Biochemist: The target is ribosomal silencing factor RsfS from Bacteroidota: MLESISATTRQRQHKSTRLHKNSKIITSIIRAIQEKKGQRIVSLDLRKIPEAIADFFIICEADNSIQIKAIAEHVEEYVKQQVGESPYRQEGYTALKWVLLDYVNVVVHIFYPETRQFYKLEEMWSDAEQTEFPDA

The starting nanobody, numbered sequentially along its chain, is: QVQLQESGGGLVQAGGSLRLSCAASGSVFSIPTAGWYRQAPGKQREFVAISLARFIYTAGSVKGRFTISRDNAKNTVYLQMNSLEPEDTAVYYCNVDLDDTEYWGQGTQVTVSA

In silico complex, binder last:
Amino acid sequence: MLESISATTRQRQHKSTRLHKNSKIITSIIRAIQEKKGQRIVSLDLRKIPEAIADFFIICEADNSIQIKAIAEHVEEYVKQQVGESPYRQEGYTALKWVLLDYVNVVVHIFYPETRQFYKLEEMWSDAEQTEFPDA
Amino acid sequence: QVQLQESGGGLVQAGGSLRLSCAASGSVFSIPTAGWYRQAPGKQREFVAISLARFIYTAGSVKGRFTISRDNAKNTVYLQMNSLEPEDTAVYYCNVDLDDTEYWGQGTQVTVSA
């Protein structure tokens, strides 16, 4: 297969099962990030954006690779405990500058701060409703 | 050890198209993450497009005009650039992230004349 991984791969089932702001998977992700001291935690509500391939992005940062890995692993463990879900795909565990946990309807992004500033995902999705969560 | 070689740049008139290639050689088994970046004179390097997992992220300034793709059999990443504008003039770099090491190409110049 010659084709790159396409961002337009849509989850057609999302129309009837869209996540809500207070869905347990989302609150579990936020809680897990807070427990491992993730910083500048925001969610982007993508549900009203037709081009979006997920319902929510959850974005945070941490000061070093050890903490980034700790956050990512705790999110995986806690979400599995709370809702029985594992990521469809994960990336970035080797470099630990940008870890992505893809739960299909919600995608978690854990950044090193300079990497977050470089990519500016919040600006790319500036039409999304953004919610900030307190650092723990 | 991985080496990246960009090619396909050059001079093109506004409205034209170019396809940039970035061939990876050396100890390359697969390329999980690849991206294109650019830097115009006097400006900071900026993100253009990245292929990461099932996601392709494209900078807003080139969305709809530029498309990243790749050929895993050839270990090559492409950037198809359509509807080029003078503001797209820059040195374009490819980047791959492999085994916690970032590899960068040497860059290829793209110049878009009015």
């Amino acid at each position: 297969m010659l084709e790159s991984i396409s961002a337009t791969t849509r989850q057609r089932q999302h129309k009837s099962t869209r996540l809500h702001k207070n869905s347990k998977i989302i609150t579990s992700i936020i809680r897990a990030i807070q427990e491992k001291k993730g910083q500048r935690i925001v969610s982007l509500d993508l549900r009203k954006i037709p081009e979006a391939i997920a319902d929510f992005f959850i974005i945070c940062e941490a000061d070093n690779s050890i903490q980034i890995k700790a956050i990512a692993e705790h999110v995986e463990e806690y979400v599995k405990q709370q809702v029985g879900e594992s990521p469809y795909r994960q990336e970035g565990y080797t470099a630990l500058k940008w870890v992505l946990l893809d739960y299909v309807n919600v995608v978690v992004h854990i950044f090193y701060p300079e990497t977050r500033q470089f990519y500016k995902l919040e600006e790319m999705w500036s039409d999304a409703e953004q919610t900030e969560f307190p650092d723990a | 050890q991985v080496q990246l070689q960009e090619s396909g740049g050059g001079l093109v008139q506004a409205g034209g198209s170019l396809r940039l290639s970035c061939a990876a050689s050396g100890s390359v088994f697969s390329i999980p993450t690849a991206g294109w970046y650019r830097q115009a004179p006097g400006k900071q390097r900026e993100f253009v497009a990245i292929s990461l997992a099932r996601f392709i992220y494209t900078a807003g300034s080139v969305k709809g005009r530029f498309t990243i793709s790749r050929d895993n059999a050839k270990n090559t990443v492409y950037l198809q650039m359509n509807s080029l504008e003078p503001e797209d003039t820059a040195v374009y770099y490819c980047n791959v992230d492999l085994d916690d090491t970032e590899y960068w190409g040497q860059g290829t110049q793209v110049t878009v004349s009015a």

Structural biologist: Every structure and binding effect here is computed rather than measured.

Biochemist: If D100F goes into the binder, is the complex predicted to be more or less stable?

Structural biologist: About equally stable. In CDR3, D100 rests against the target's loop residue T94. Phenylalanine also reaches G92, but the pose shifts and the binder's R54 and F55 stop packing against the target's D102. Gains and losses may cancel, and the starting design remains the template.

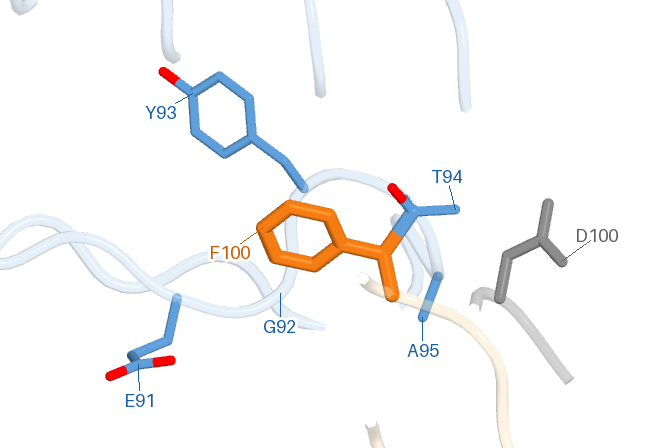
D100F beside the target's G92 and T94, with the old side chain gray, the new one orange and target residues blue. Dashes in these pictures mark polar contacts in a single prediction; the description keeps to bonds found in a majority of the models.

Biochemist: Which direction does predicted binding move with R54S?

Structural biologist: Sharply downward. R54, in CDR2, forms a salt bridge with the target's D102 and a hydrogen bond to the backbone of its V104. Serine is short and uncharged, so it probably cannot replace either, and the mutant has no reliable pose.

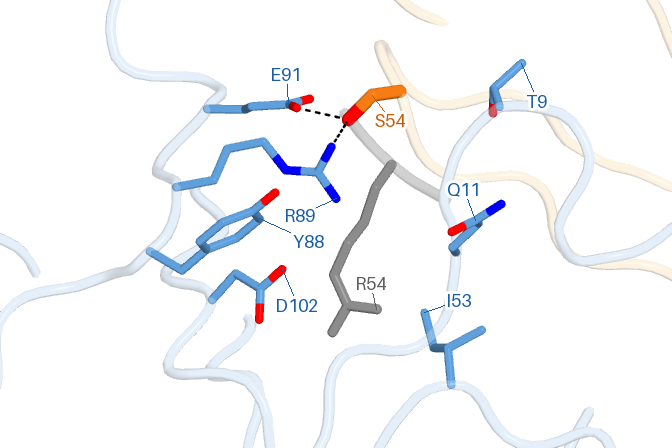
R54S with the target's I53, R89 and D102.

Biochemist: Is the modelled effect of Y57N on affinity enhancing, neutral or detrimental?

Structural biologist: Strongly detrimental. The binder's Y57, also in CDR2, lies against the target's F57, W98 and M124. With asparagine, no convincing complex emerges. A small polar amide is presumably a poor substitute for a ring on that hydrophobic patch.

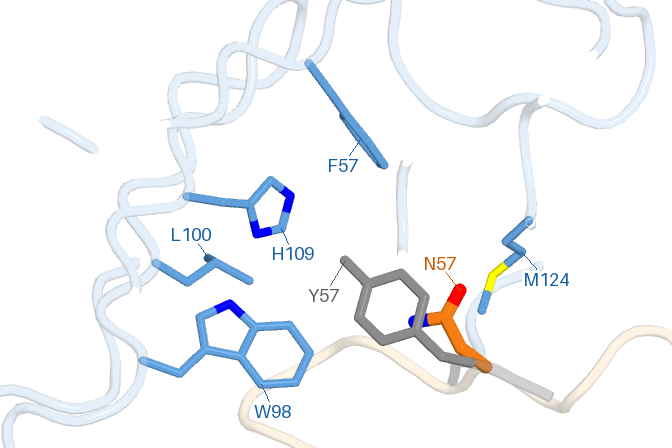
Y57N laid onto the template's pose, near the target's F57, W98 and M124.

Biochemist: Is the I56T mutant expected to bind more tightly than the template?

Structural biologist: No, predicted binding is essentially unchanged. Neither side chain at this CDR2 position keeps in steady contact with the target. The binder's I50 picks up the target's W98, to no evident benefit, so I56 stays.

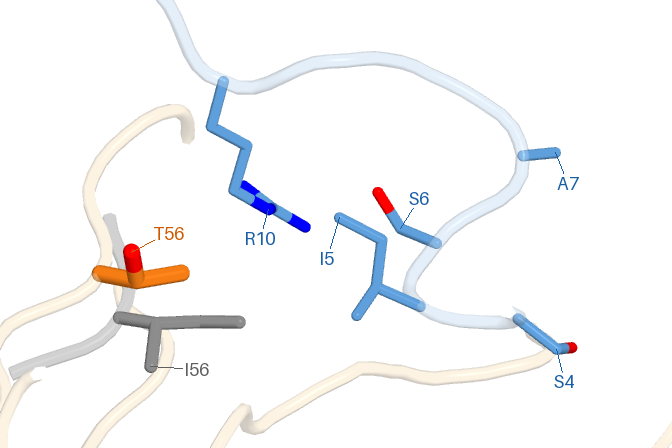
I56T near the target's I5, S6 and R10.

Biochemist: L52Y: good idea or bad idea for predicted binding?

Structural biologist: Good idea, modelled affinity rises. In CDR2, L52 sits against the target's strand residues E91, W98 and L100. Tyrosine keeps them all and adds a hydrogen bond to the W98 backbone, which may explain the gain. The binder's A53 also reaches the target's L100, and its D100 hydrogen-bonds to the target's T94. This becomes the template.

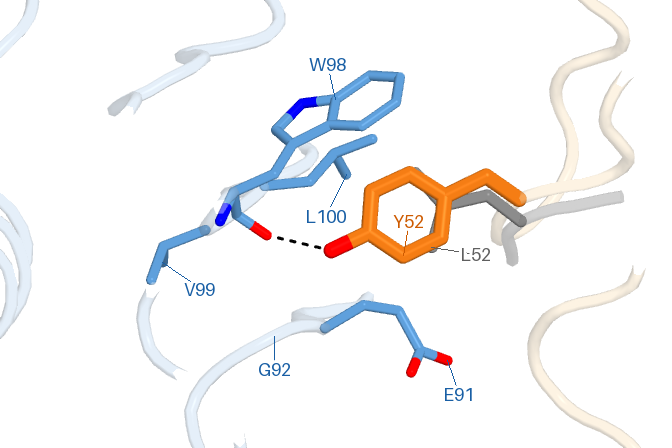
L52Y with the target's E91, W98 and L100.

Biochemist: Is Y57F a neutral change as far as computed binding goes?

Structural biologist: No, it's predicted to be beneficial. Without its hydroxyl, the ring still touches the target's F57, W98, L121 and M124, and trades H109 for W125. Such nonpolar surroundings probably suit phenylalanine better. Although the binder's R54 stops packing against the target's I53, Y57F joins L52Y in the template.

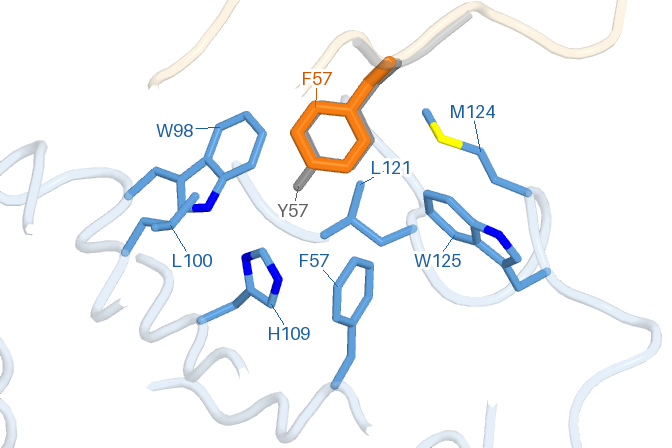
Y57F among the target's F57, W98, H109, L121, M124 and W125.

Biochemist: With R54Y, would the modelled complex be more or less stable?

Structural biologist: Much less stable. Tyrosine hydrogen-bonds to the target's D102 and touches its R10, Y88 and R89, but the salt bridge and the backbone bonds to its I53 and V104 disappear. The pose shifts, costing the binder's framework residue Y37 its hydrogen bond to the target's Y119, and F47 its contacts with F118 and Y119. The new contacts apparently cannot compensate.

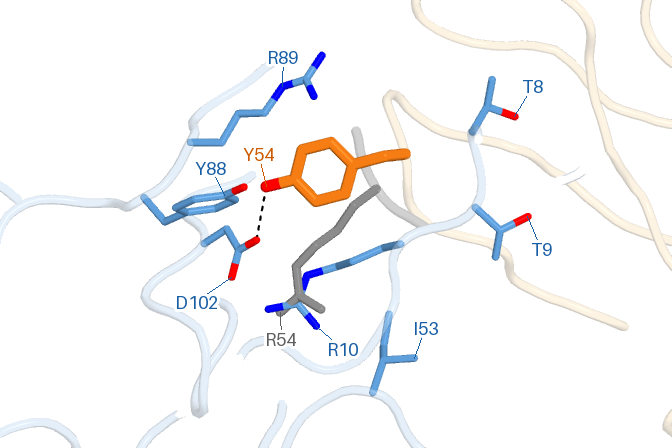
R54Y with the target's R10, Y88, R89 and D102.

Biochemist: Which way does R54N move predicted binding?

Structural biologist: Far downward, leaving no dependable pose. Asparagine can donate hydrogen bonds, but it likely lacks the reach and charge that let arginine engage the target's D102 and the backbone of I53 and V104 at once.

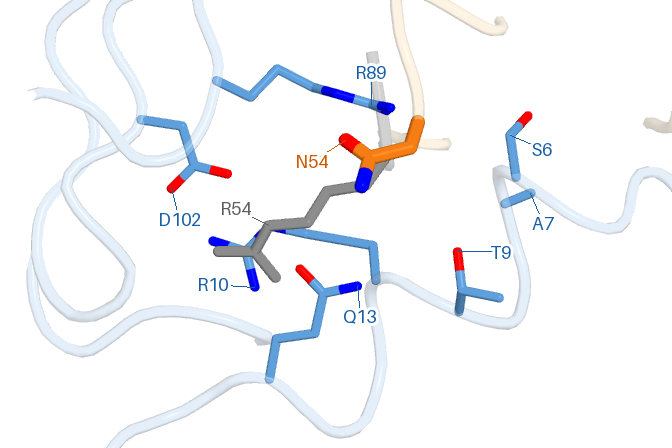
R54N near the target's R10, R89 and D102.

Biochemist: How would you classify the computed effect of D100Q: enhancing, neutral or detrimental?

Structural biologist: Neutral. Glutamine still leans on the target's T94 but loses the hydrogen bond aspartate makes there. That suggests neither the bond nor the negative charge matters much. The template keeps D100.

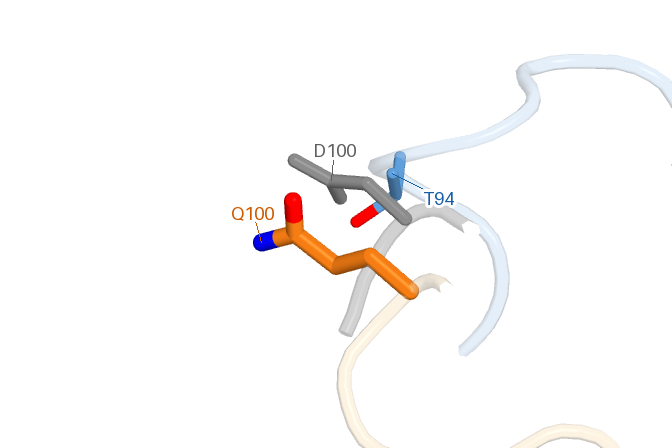
D100Q beside the target's T94.

Biochemist: Does the R54M mutant bind more tightly than the template in the predictions?

Structural biologist: No, predicted binding is weaker. Methionine settles against the target's Y88 and R89, giving up the D102 salt bridge and both backbone hydrogen bonds. It is long and flexible like arginine, so length alone seems insufficient without the charged tip.

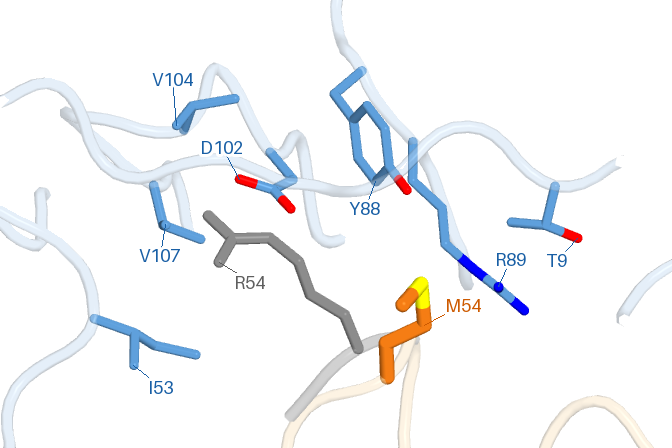
R54M with the target's Y88, R89, D102 and V104.

Biochemist: Going by the models, is F55R a good or bad idea for binding?

Structural biologist: A very bad idea, with a steep drop in predicted binding. The binder's F55, in CDR2, nestles among the target's I53, F57, L100, D102 and V107. Arginine yields no trustworthy pose. Despite the nearby aspartate, the site is mostly hydrophobic and probably resists a buried charge.

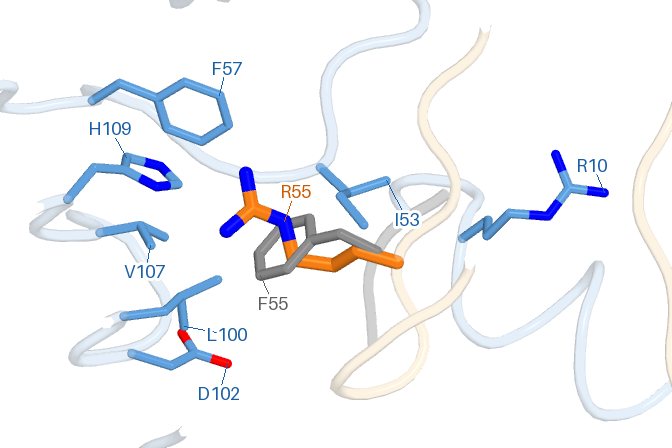
F55R laid onto the template's pose, among the target's I53, F57, L100, D102 and V107.

Biochemist: Is T33K expected to be neutral for binding?

Structural biologist: No, it's predicted to help. T33, in CDR1, only grazes the target's E91. Lysine lies against the target's W98 and hydrogen-bonds to its Y119, so the benefit seems to come from a longer chain with a polar tip. The binder's D100 loses its hydrogen bond to the target's T94, but T33K is carried into the template.

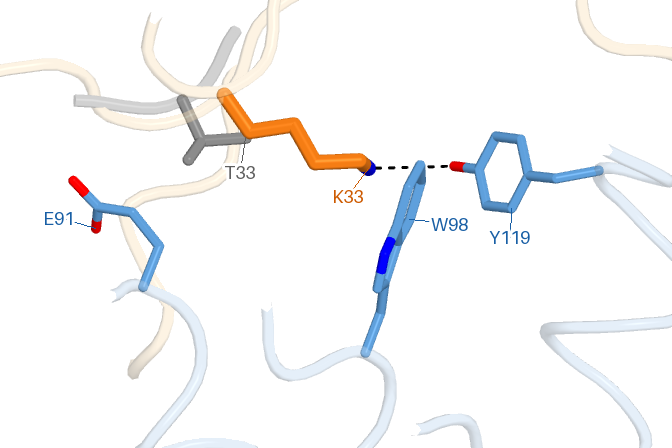
T33K with the target's E91, W98 and Y119.

Biochemist: If F57Y restores the binder's tyrosine, is the predicted complex more or less stable?

Structural biologist: Less stable. The ring keeps the target's F57, W98, L121 and M124 but loses W125. This supports the inference that a hydroxyl is unwelcome here, so phenylalanine stays.

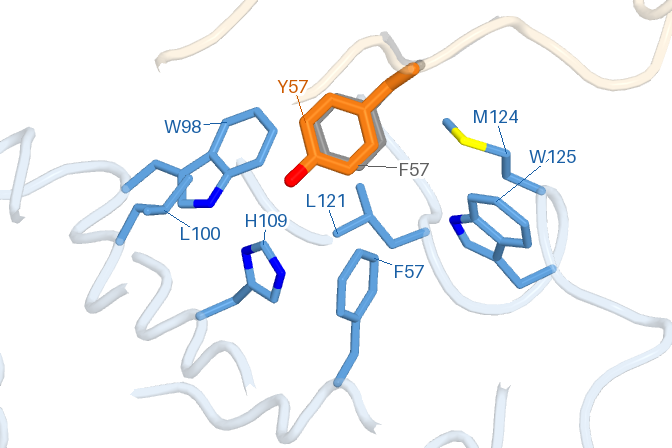
F57Y among the target's F57, W98, L121, M124 and W125.

Biochemist: Where does computed binding go with Y52G?

Structural biologist: A long way down. Glycine forfeits tyrosine's contacts with the target's E91, W98 and L100, including the backbone hydrogen bond. The pose shifts, the binder's K33 loses the target's W98 and Y119, and its R54 loses the bond to the target's I53. A few contacts form elsewhere, but bulk at position 52 appears to help hold the interface in place.

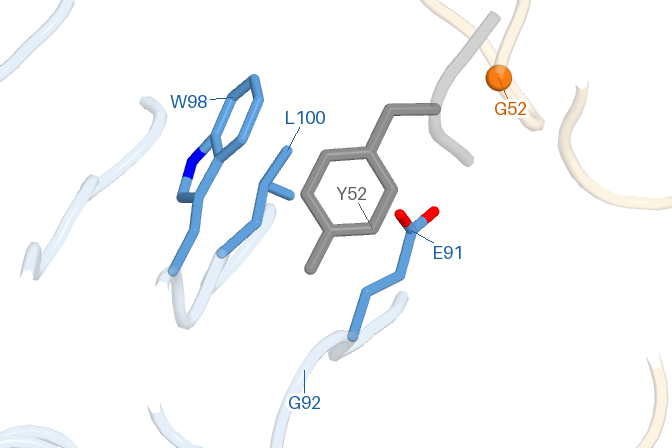
Y52G with the target's E91, W98 and L100.

Biochemist: Is F55P enhancing, neutral or detrimental for modelled affinity?

Structural biologist: Severely detrimental, and the models settle on no credible pose. Proline probably cannot cover the target's I53, F57, L100 and V107 as phenylalanine does. It also restricts the backbone, which may distort CDR2 right beside the binder's R54.

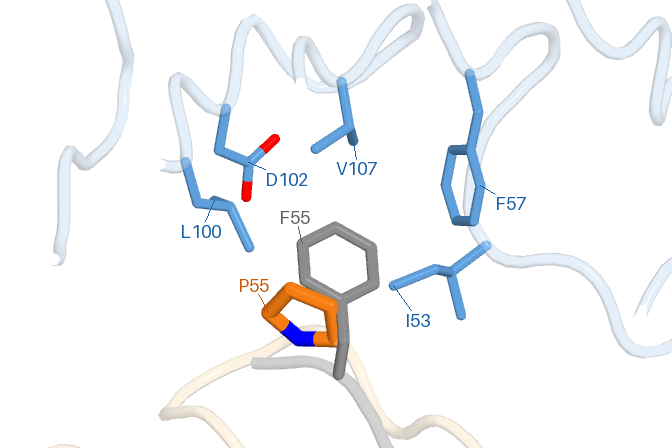
F55P laid onto the template's pose, near the target's I53, F57, L100 and V107.

Biochemist: Which design comes out best overall?

Structural biologist: T33K + L52Y + Y57F, which has a confidently modelled interface and is predicted to bind far better than the starting nanobody.

Its sequence is: QVQLQESGGGLVQAGGSLRLSCAASGSVFSIPKAGWYRQAPGKQREFVAISYARFIFTAGSVKGRFTISRDNAKNTVYLQMNSLEPEDTAVYYCNVDLDDTEYWGQGTQVTVSA

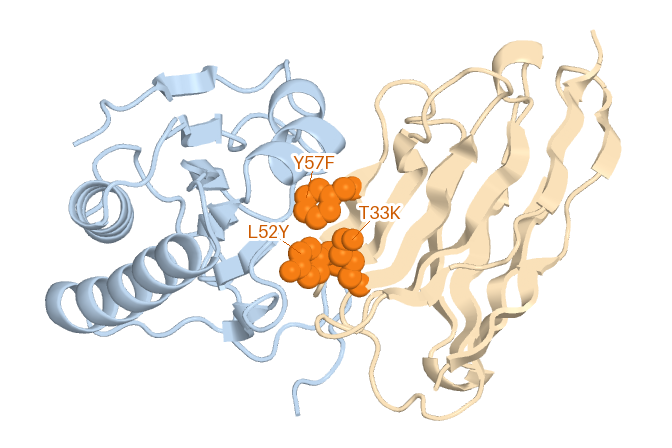
The whole final complex, with the target pale blue, the binder pale orange and the side chains that differ from the start as orange spheres.

Biochemist: So what does this target want from a binder?

Structural biologist: The predictions favor an interface built around CDR2. Binder position 52 does best with tyrosine, covering the target's E91, W98 and L100 while bonding to the W98 backbone. Position 54 calls for arginine, which pairs with the target's D102 and bonds to the backbone of I53 and V104. Phenylalanine suits both 55, against the target's I53, F57, L100 and V107, and 57, against its F57, W98, L121, M124 and W125. In CDR1, lysine at 33 usefully reaches the target's W98 and Y119.

The final model also has the binder's Y37 and F47 against the target's F118 and Y119, its K63 paired with E51, and its D99 bonded to the target's backbone from G92 to A95, though no mutant probes these positions. Binder positions 56 and 100 tolerate the edits tried without benefiting. The predictions argue against replacing R54, stripping the side chain from 52, putting arginine or proline at 55, or adding polarity at 57.